Fitting a minibinder to a BlaI/MecI/CopY family regulator

How does a small protein cover exposed hydrophobic side chains without stranding the charges beside them? That is the problem posed by this largely helical site on a BlaI/MecI/CopY family transcriptional regulator from an Armatimonadota bacterium. All structures and binding outcomes here come from computation, and none has been measured.

The target sequence is MRDKSLGEQAQAVLRYIAERNGATVGEVVEGFGEPQGLSRSTVVTVMDRLRAQGYLTREKDADGVFRYVPAQPQEELLGWLISRFVEKTLAGRLTALSVYFTRSTKLTDGEKTELNRLLAKMENDNGE

The starting binder, of 79 residues, is SEKAAIRAIKKQLRAELKDIEDAKDEPVALINKLIRDYKKIGGKFGKKKVAQEKILRQWVLNFYNSTKAIYDAALAALD

Structure prediction before any mutation:
Amino acid sequence: MRDKSLGEQAQAVLRYIAERNGATVGEVVEGFGEPQGLSRSTVVTVMDRLRAQGYLTREKDADGVFRYVPAQPQEELLGWLISRFVEKTLAGRLTALSVYFTRSTKLTDGEKTELNRLLAKMENDNGE
Amino acid sequence: SEKAAIRAIKKQLRAELKDIEDAKDEPVALINKLIRDYKKIGGKFGKKKVAQEKILRQWVLNFYNSTKAIYDAALAALD
């Protein structure tokens, strides 16, 4: 049987670790692997593959034992794409609002000044 | 002339809205992929992640739709 993208076994191991907010290899071997007849070496291979694919990260504890925790491999890319969308959208809103209010029936000089101040503050607060 | 200036401003607004729409489509496509992936993983973890991604997707779409409404109003004001 060909493995799927992550494979059913790897999905199950990831789920097990994620629902426990992290685990050591020993914990996965005892709680997941042994009940299903998986060797320690099979568990290590799956967990290392998950880490290589970005689904897990690991950190040594005080005893020198790695603890594996869930990671989100596309979260950084998604954050960047959303930030780009937000930045373009905020700039566009300022432009479109300026056009709309310039064309609408009479703003007073005070209203125009206040609108321009608010729009300028919005640009600064968004930190471009 | 005034007609030429208005035509140029309309063209700019439409081009800007297109750029914003394209910038919206990219994260939406990634969110949709992530929802499919988390559904495959399943369990409490998968269900939680799907719910979080759906909320984020709705926010992105709402932000875009409200912005499009502002652009449509600006274009109408130029008519």

The binder has two helices. The first lies along target L78, L81 and F85 and reaches L14, while the second runs past target I82, F85, R93, A96 and V99. Each variant mutates two binder residues and is compared with the running best, initially the starting design.

When E26→L and L56→Y are applied, predicted binding stays about the same. L26 still touches target L81 but gives up the salt bridge to R84, and Y56 leaves target I82 to graze E75 and L78. Neither original contact seems essential, and the starting design stays.

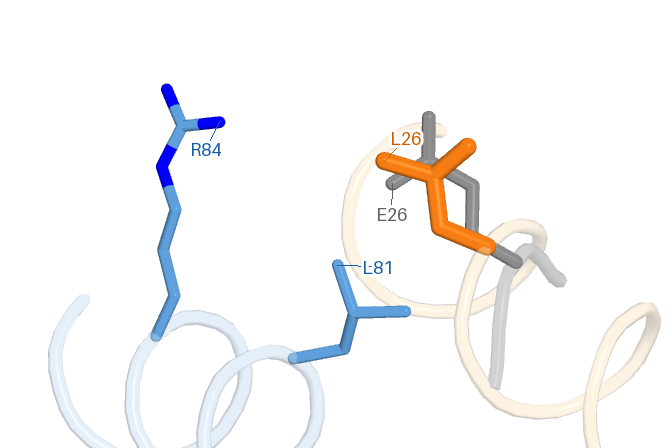
E26→L beside target L81 and R84, with the old side chain gray, the new one orange and target residues blue. These views use one predicted model apiece and draw its polar contacts as dashes; only those that persist from model to model count as bonds in the text.

The binder is altered by A23→L and L78→E, and its predicted grip loosens greatly. The complex cannot be modelled reliably, so there are no new contacts to read. Binder A23 sat against target F85, and binder L78 against V99 and R103. Crowding at the first or charge at the second could be responsible.

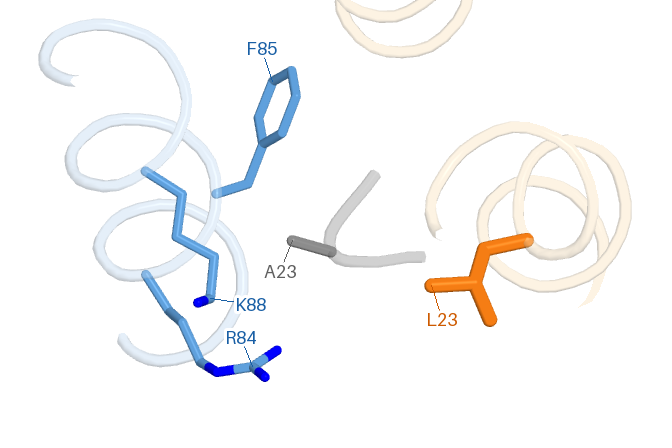
A23→L near target R84, F85 and K88, with the variant laid onto the earlier pose.

Together, I20→S and L30→M are predicted to reduce affinity. S20 hydrogen-bonds to target T89 but abandons F85 and K88, while M30 exchanges target Q74 for L81. Binder F63 also loses its backbone hydrogen bond to target R93. A small hydroxyl may be poor compensation for isoleucine's hydrophobic cover.

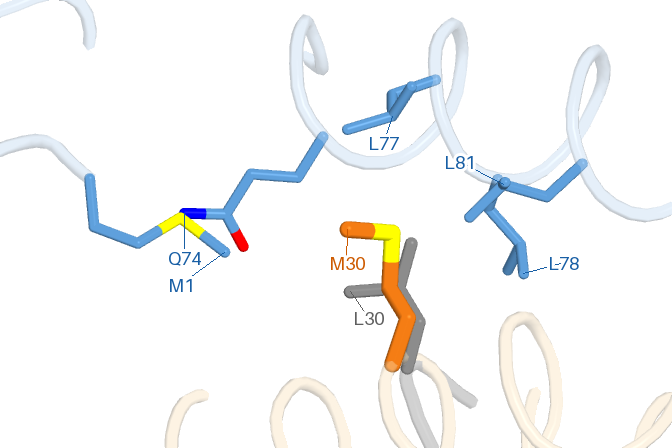
L30→M among target M1, Q74, L77, L78 and L81.

Following F45→Y and F63→L, the binder is expected to bind more tightly. Where F45 met only target A18, Y45 also reaches L14 and P70. L63 keeps target F85 and T89 but sheds V86, L90 and R93, and binder D19 gains a salt bridge to target K88. The smaller leucine may let the helices settle, though credit cannot be divided. Both mutations enter the running best.

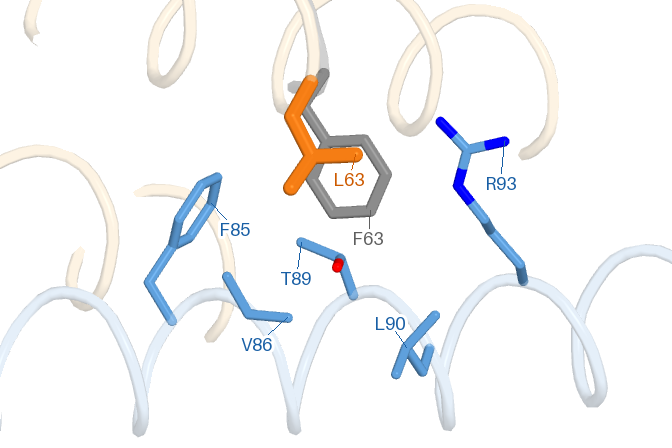
F63→L with target F85, V86, T89, L90 and R93.

Predicted binding for E53→S with T67→D is far weaker than for the running best. S53 loses the hydrogen bond to target Q72. D67 stays against target T89 and turns threonine's hydrogen bond with R93 into a salt bridge. That looks attractive, but stripping water from a carboxylate can cost more than pairing repays.

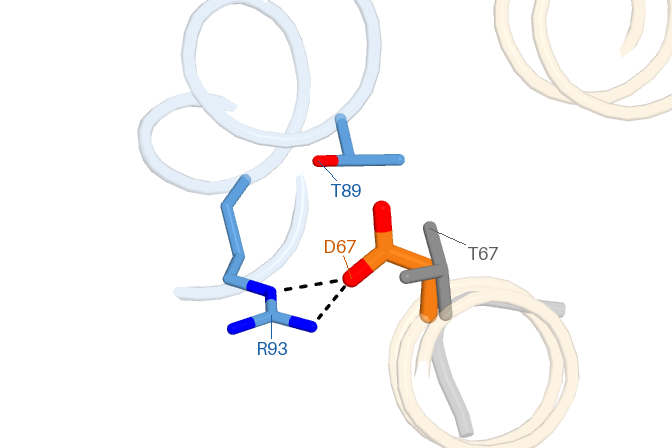
T67→D beside target T89 and R93.

With I41→E and E53→D, binding should weaken. I41 nestled among target L6, L14 and Y55, with a backbone hydrogen bond to R15; E41 makes no lasting contact. D53 trades the bond to target Q72 for a position near the like-charged E75, and binder Y45 slips off target L14 and A18.

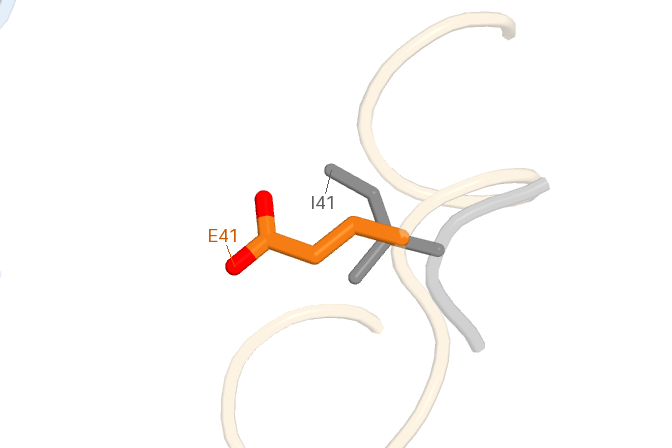
I41→E, with the old binder laid onto the new pose and no target residue close enough to draw.

Combining A23→I with I41→E also loosens the modelled grip. I23 adds target R84 to alanine's contacts with F85 and K88, but binder I20 loses F85. E41 again leaves its hydrophobic patch. Two losses sharing that mutation suggest the patch needs a nonpolar partner, although neither isolates it.

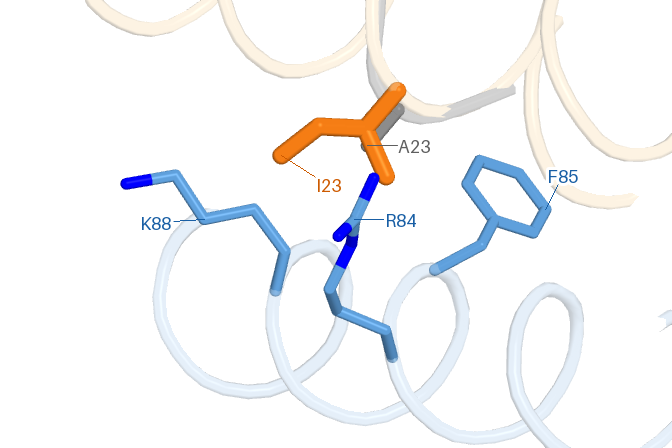
A23→I near target R84, F85 and K88, with the old binder laid onto the new pose.

The L30→R, L63→I variant is predicted to lower affinity sharply. R30 loses target Q74 and brings a charge against L77 and L78, a plausible penalty. I63 retains target F85 and T89 and adds a backbone hydrogen bond to R93, though its branching near the backbone suits a helix less well.

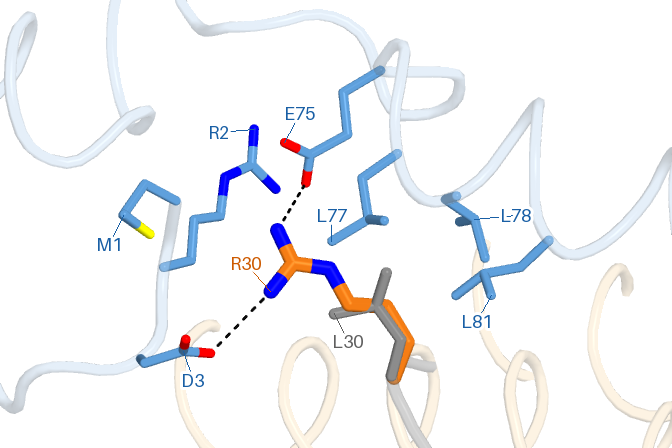
L30→R with target M1, R2, D3, E75, L77, L78 and L81.

After K33→H and A74→L, the binder is expected to hold much less tightly. K33 only brushed target D3, and H33 has no persistent partner. L74 adds target Y100 to A96 and V99, yet the distant salt bridge between binder D19 and target K88 disappears. Extra bulk may be levering the binder out of position.

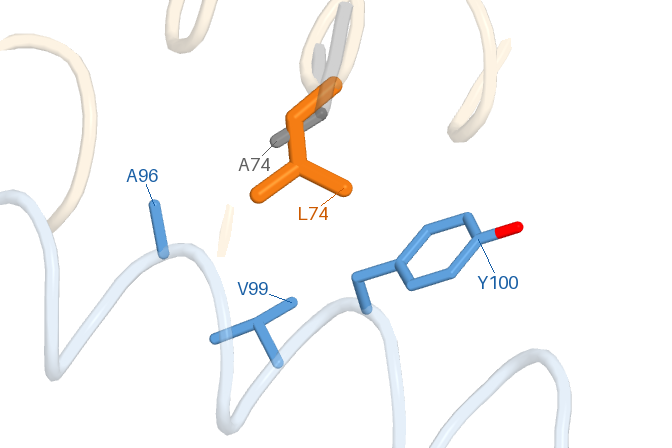
A74→L near target A96, V99 and Y100, with the old binder laid onto the new pose.

Computed binding with K49→S and Y71→H is about level with the running best. S49 drops the hydrogen bond to target Q72. H71 loses tyrosine's bond to the backbone of target G92 but still covers G92 and A96. Both bonds appear dispensable, and the running best stands.

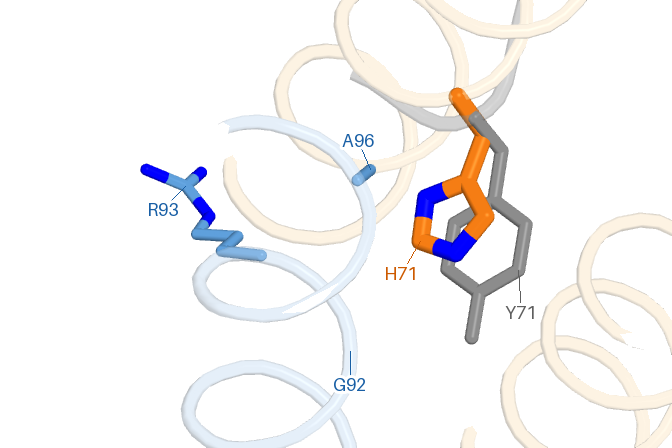
Y71→H beside target G92, R93 and A96.

When E53→L and L78→Y are applied, predicted binding strengthens. L53 merely grazes target Q72, giving up its hydrogen bond, while Y78 keeps leucine's partners, target V99 and R103. Binder Y38 gains a hydrogen bond to the backbone of target A71. A ring may cover valine and arginine better, and leucine removes a charge near target E75, but either could explain the gain. Both mutations join the running best.

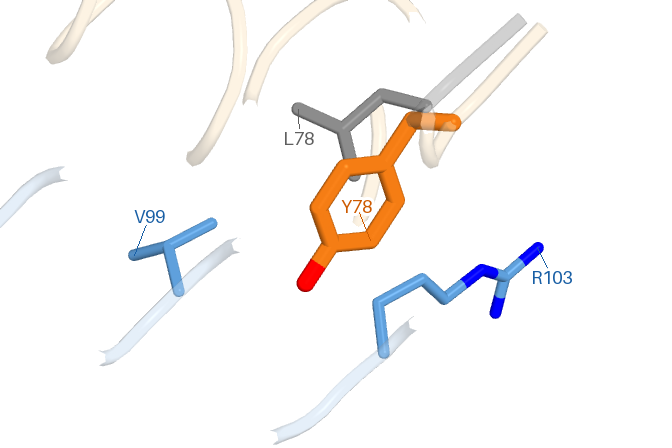
L78→Y against target V99 and R103.

Y64→A and Y78→F leave the predicted grip much as it was. A64 still touches target F85, and F78 still meets V99 and R103, although binder A77 loses its backbone hydrogen bond to R103. Neither the ring at binder 64 nor the hydroxyl at 78 seems necessary. The pair is not kept.

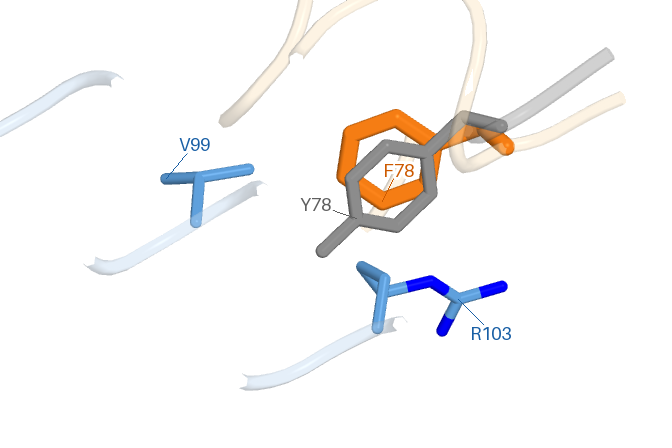
Y78→F against target V99 and R103.

The E16→T, K44→R variant is roughly neutral for predicted affinity and is set aside. Binder position 16 shifts from skimming target T95 to skimming G92, and R44 is as marginal against target E19 as lysine was. Such peripheral residues probably contribute little.

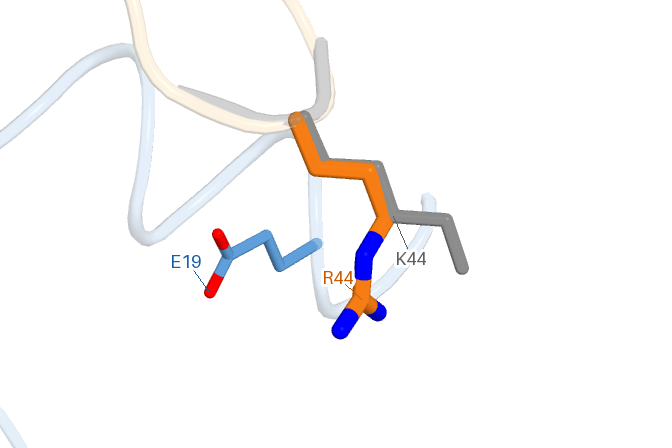
K44→R near target E19.

Following Y64→Q and Y71→W, the binder is expected to bind far less tightly. Q64 remains against target F85. W71 loses the backbone bond to target G92 and spreads onto R93 and T95, while binder D19 leaves K88 and binder I20 leaves F85. Since alanine at 64 and histidine at 71 were tolerated, tryptophan's bulk is a suspect, as is glutamine's polarity.

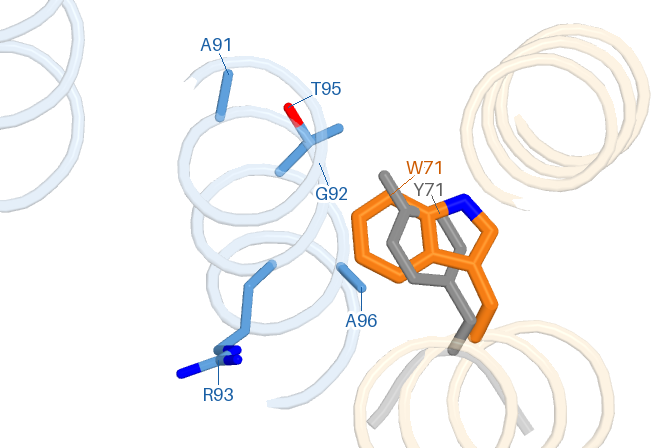
Y71→W with target A91, G92, R93, T95 and A96.

Binding for E16→L with A23→Y is computed to fall far below the running best. L16 hardly reaches target T95, just like glutamate. Y23 adds target R84 to F85 and K88, but binder I20 loses both F85 and K88. Every enlargement of A23 so far accompanies a loss, suggesting that it allows a close approach.

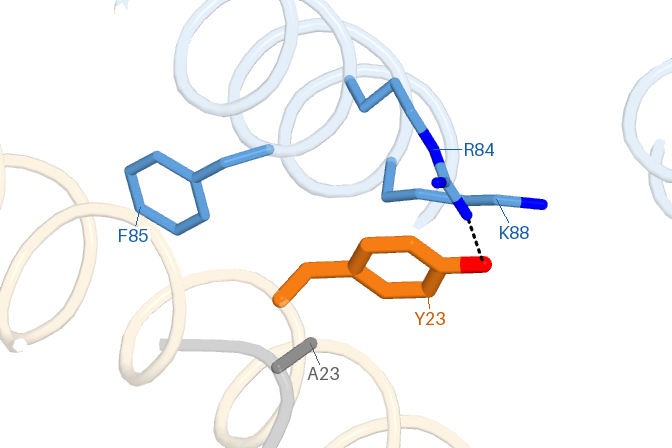
A23→Y with target R84, F85 and K88.

With E26→Q and P27→I, binding should remain about the same. Q26 gives up the salt bridge to target R84 and nearly leaves L81, while I27 adds target F85 to proline's L81 and I82. The bridge again looks optional, and the running best is unchanged.

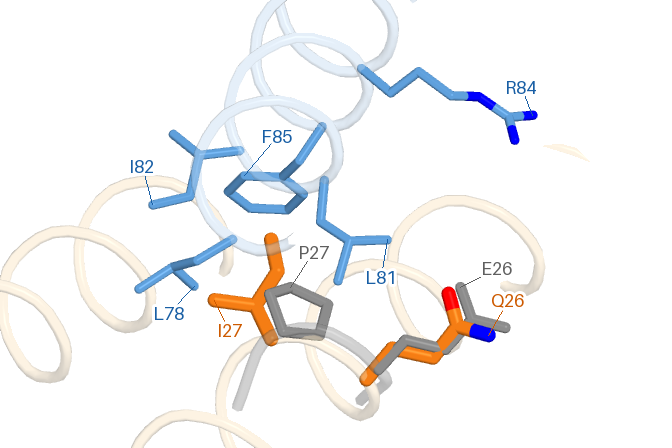
P27→I and E26→Q beside target L78, L81, I82, R84 and F85.

P27→A and Y71→F make little difference to the modelled grip and are not adopted. A27 retains target L81 but not I82. F71 covers target G92 and A96 without the hydrogen bond, as histidine did, suggesting that a modest ring is enough.

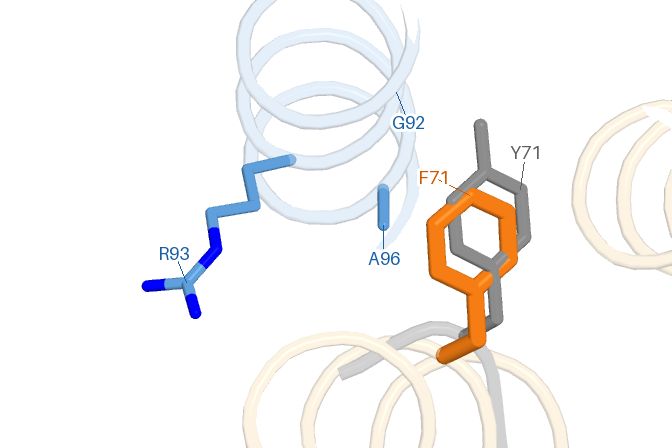
Y71→F beside target G92, R93 and A96.

The best design overall carries F45→Y, E53→L, F63→L and L78→Y. It is predicted to bind far better than the start, with a confidently modelled interface.

Its sequence is SEKAAIRAIKKQLRAELKDIEDAKDEPVALINKLIRDYKKIGGKYGKKKVAQLKILRQWVLNLYNSTKAIYDAALAAYD

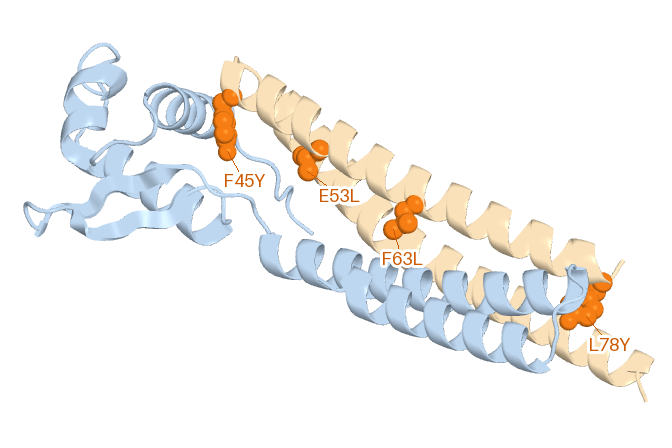
The final complex, with the target pale blue, the binder pale orange and side chains that differ from the start as orange spheres.

With mutations tested only in pairs, the lessons are inferences. The predictions favor hydrophobic cover along the whole site: binder I41 and Y45 around target L14, binder L30 against target L77 and L78, binder I20 and L63 around target F85 and T89, and an aromatic ring at binder 78 against target V99 and R103. They favor a close fit, with alanine at binder 23 and 74 and a single ring at 71 over target G92 and A96. Among polar contacts, the favored design keeps neutral T67 bonded to target R93 and pairs binder D19 with target K88, while leucine can replace the acid at binder 53.

The predictions discourage charges at binder 30, 41, 67 and 78, a small polar residue at 20, and added bulk at 23, 71 and 74. On this target, an extra contact seems to be worth little if making it pulls the neighboring side chains away.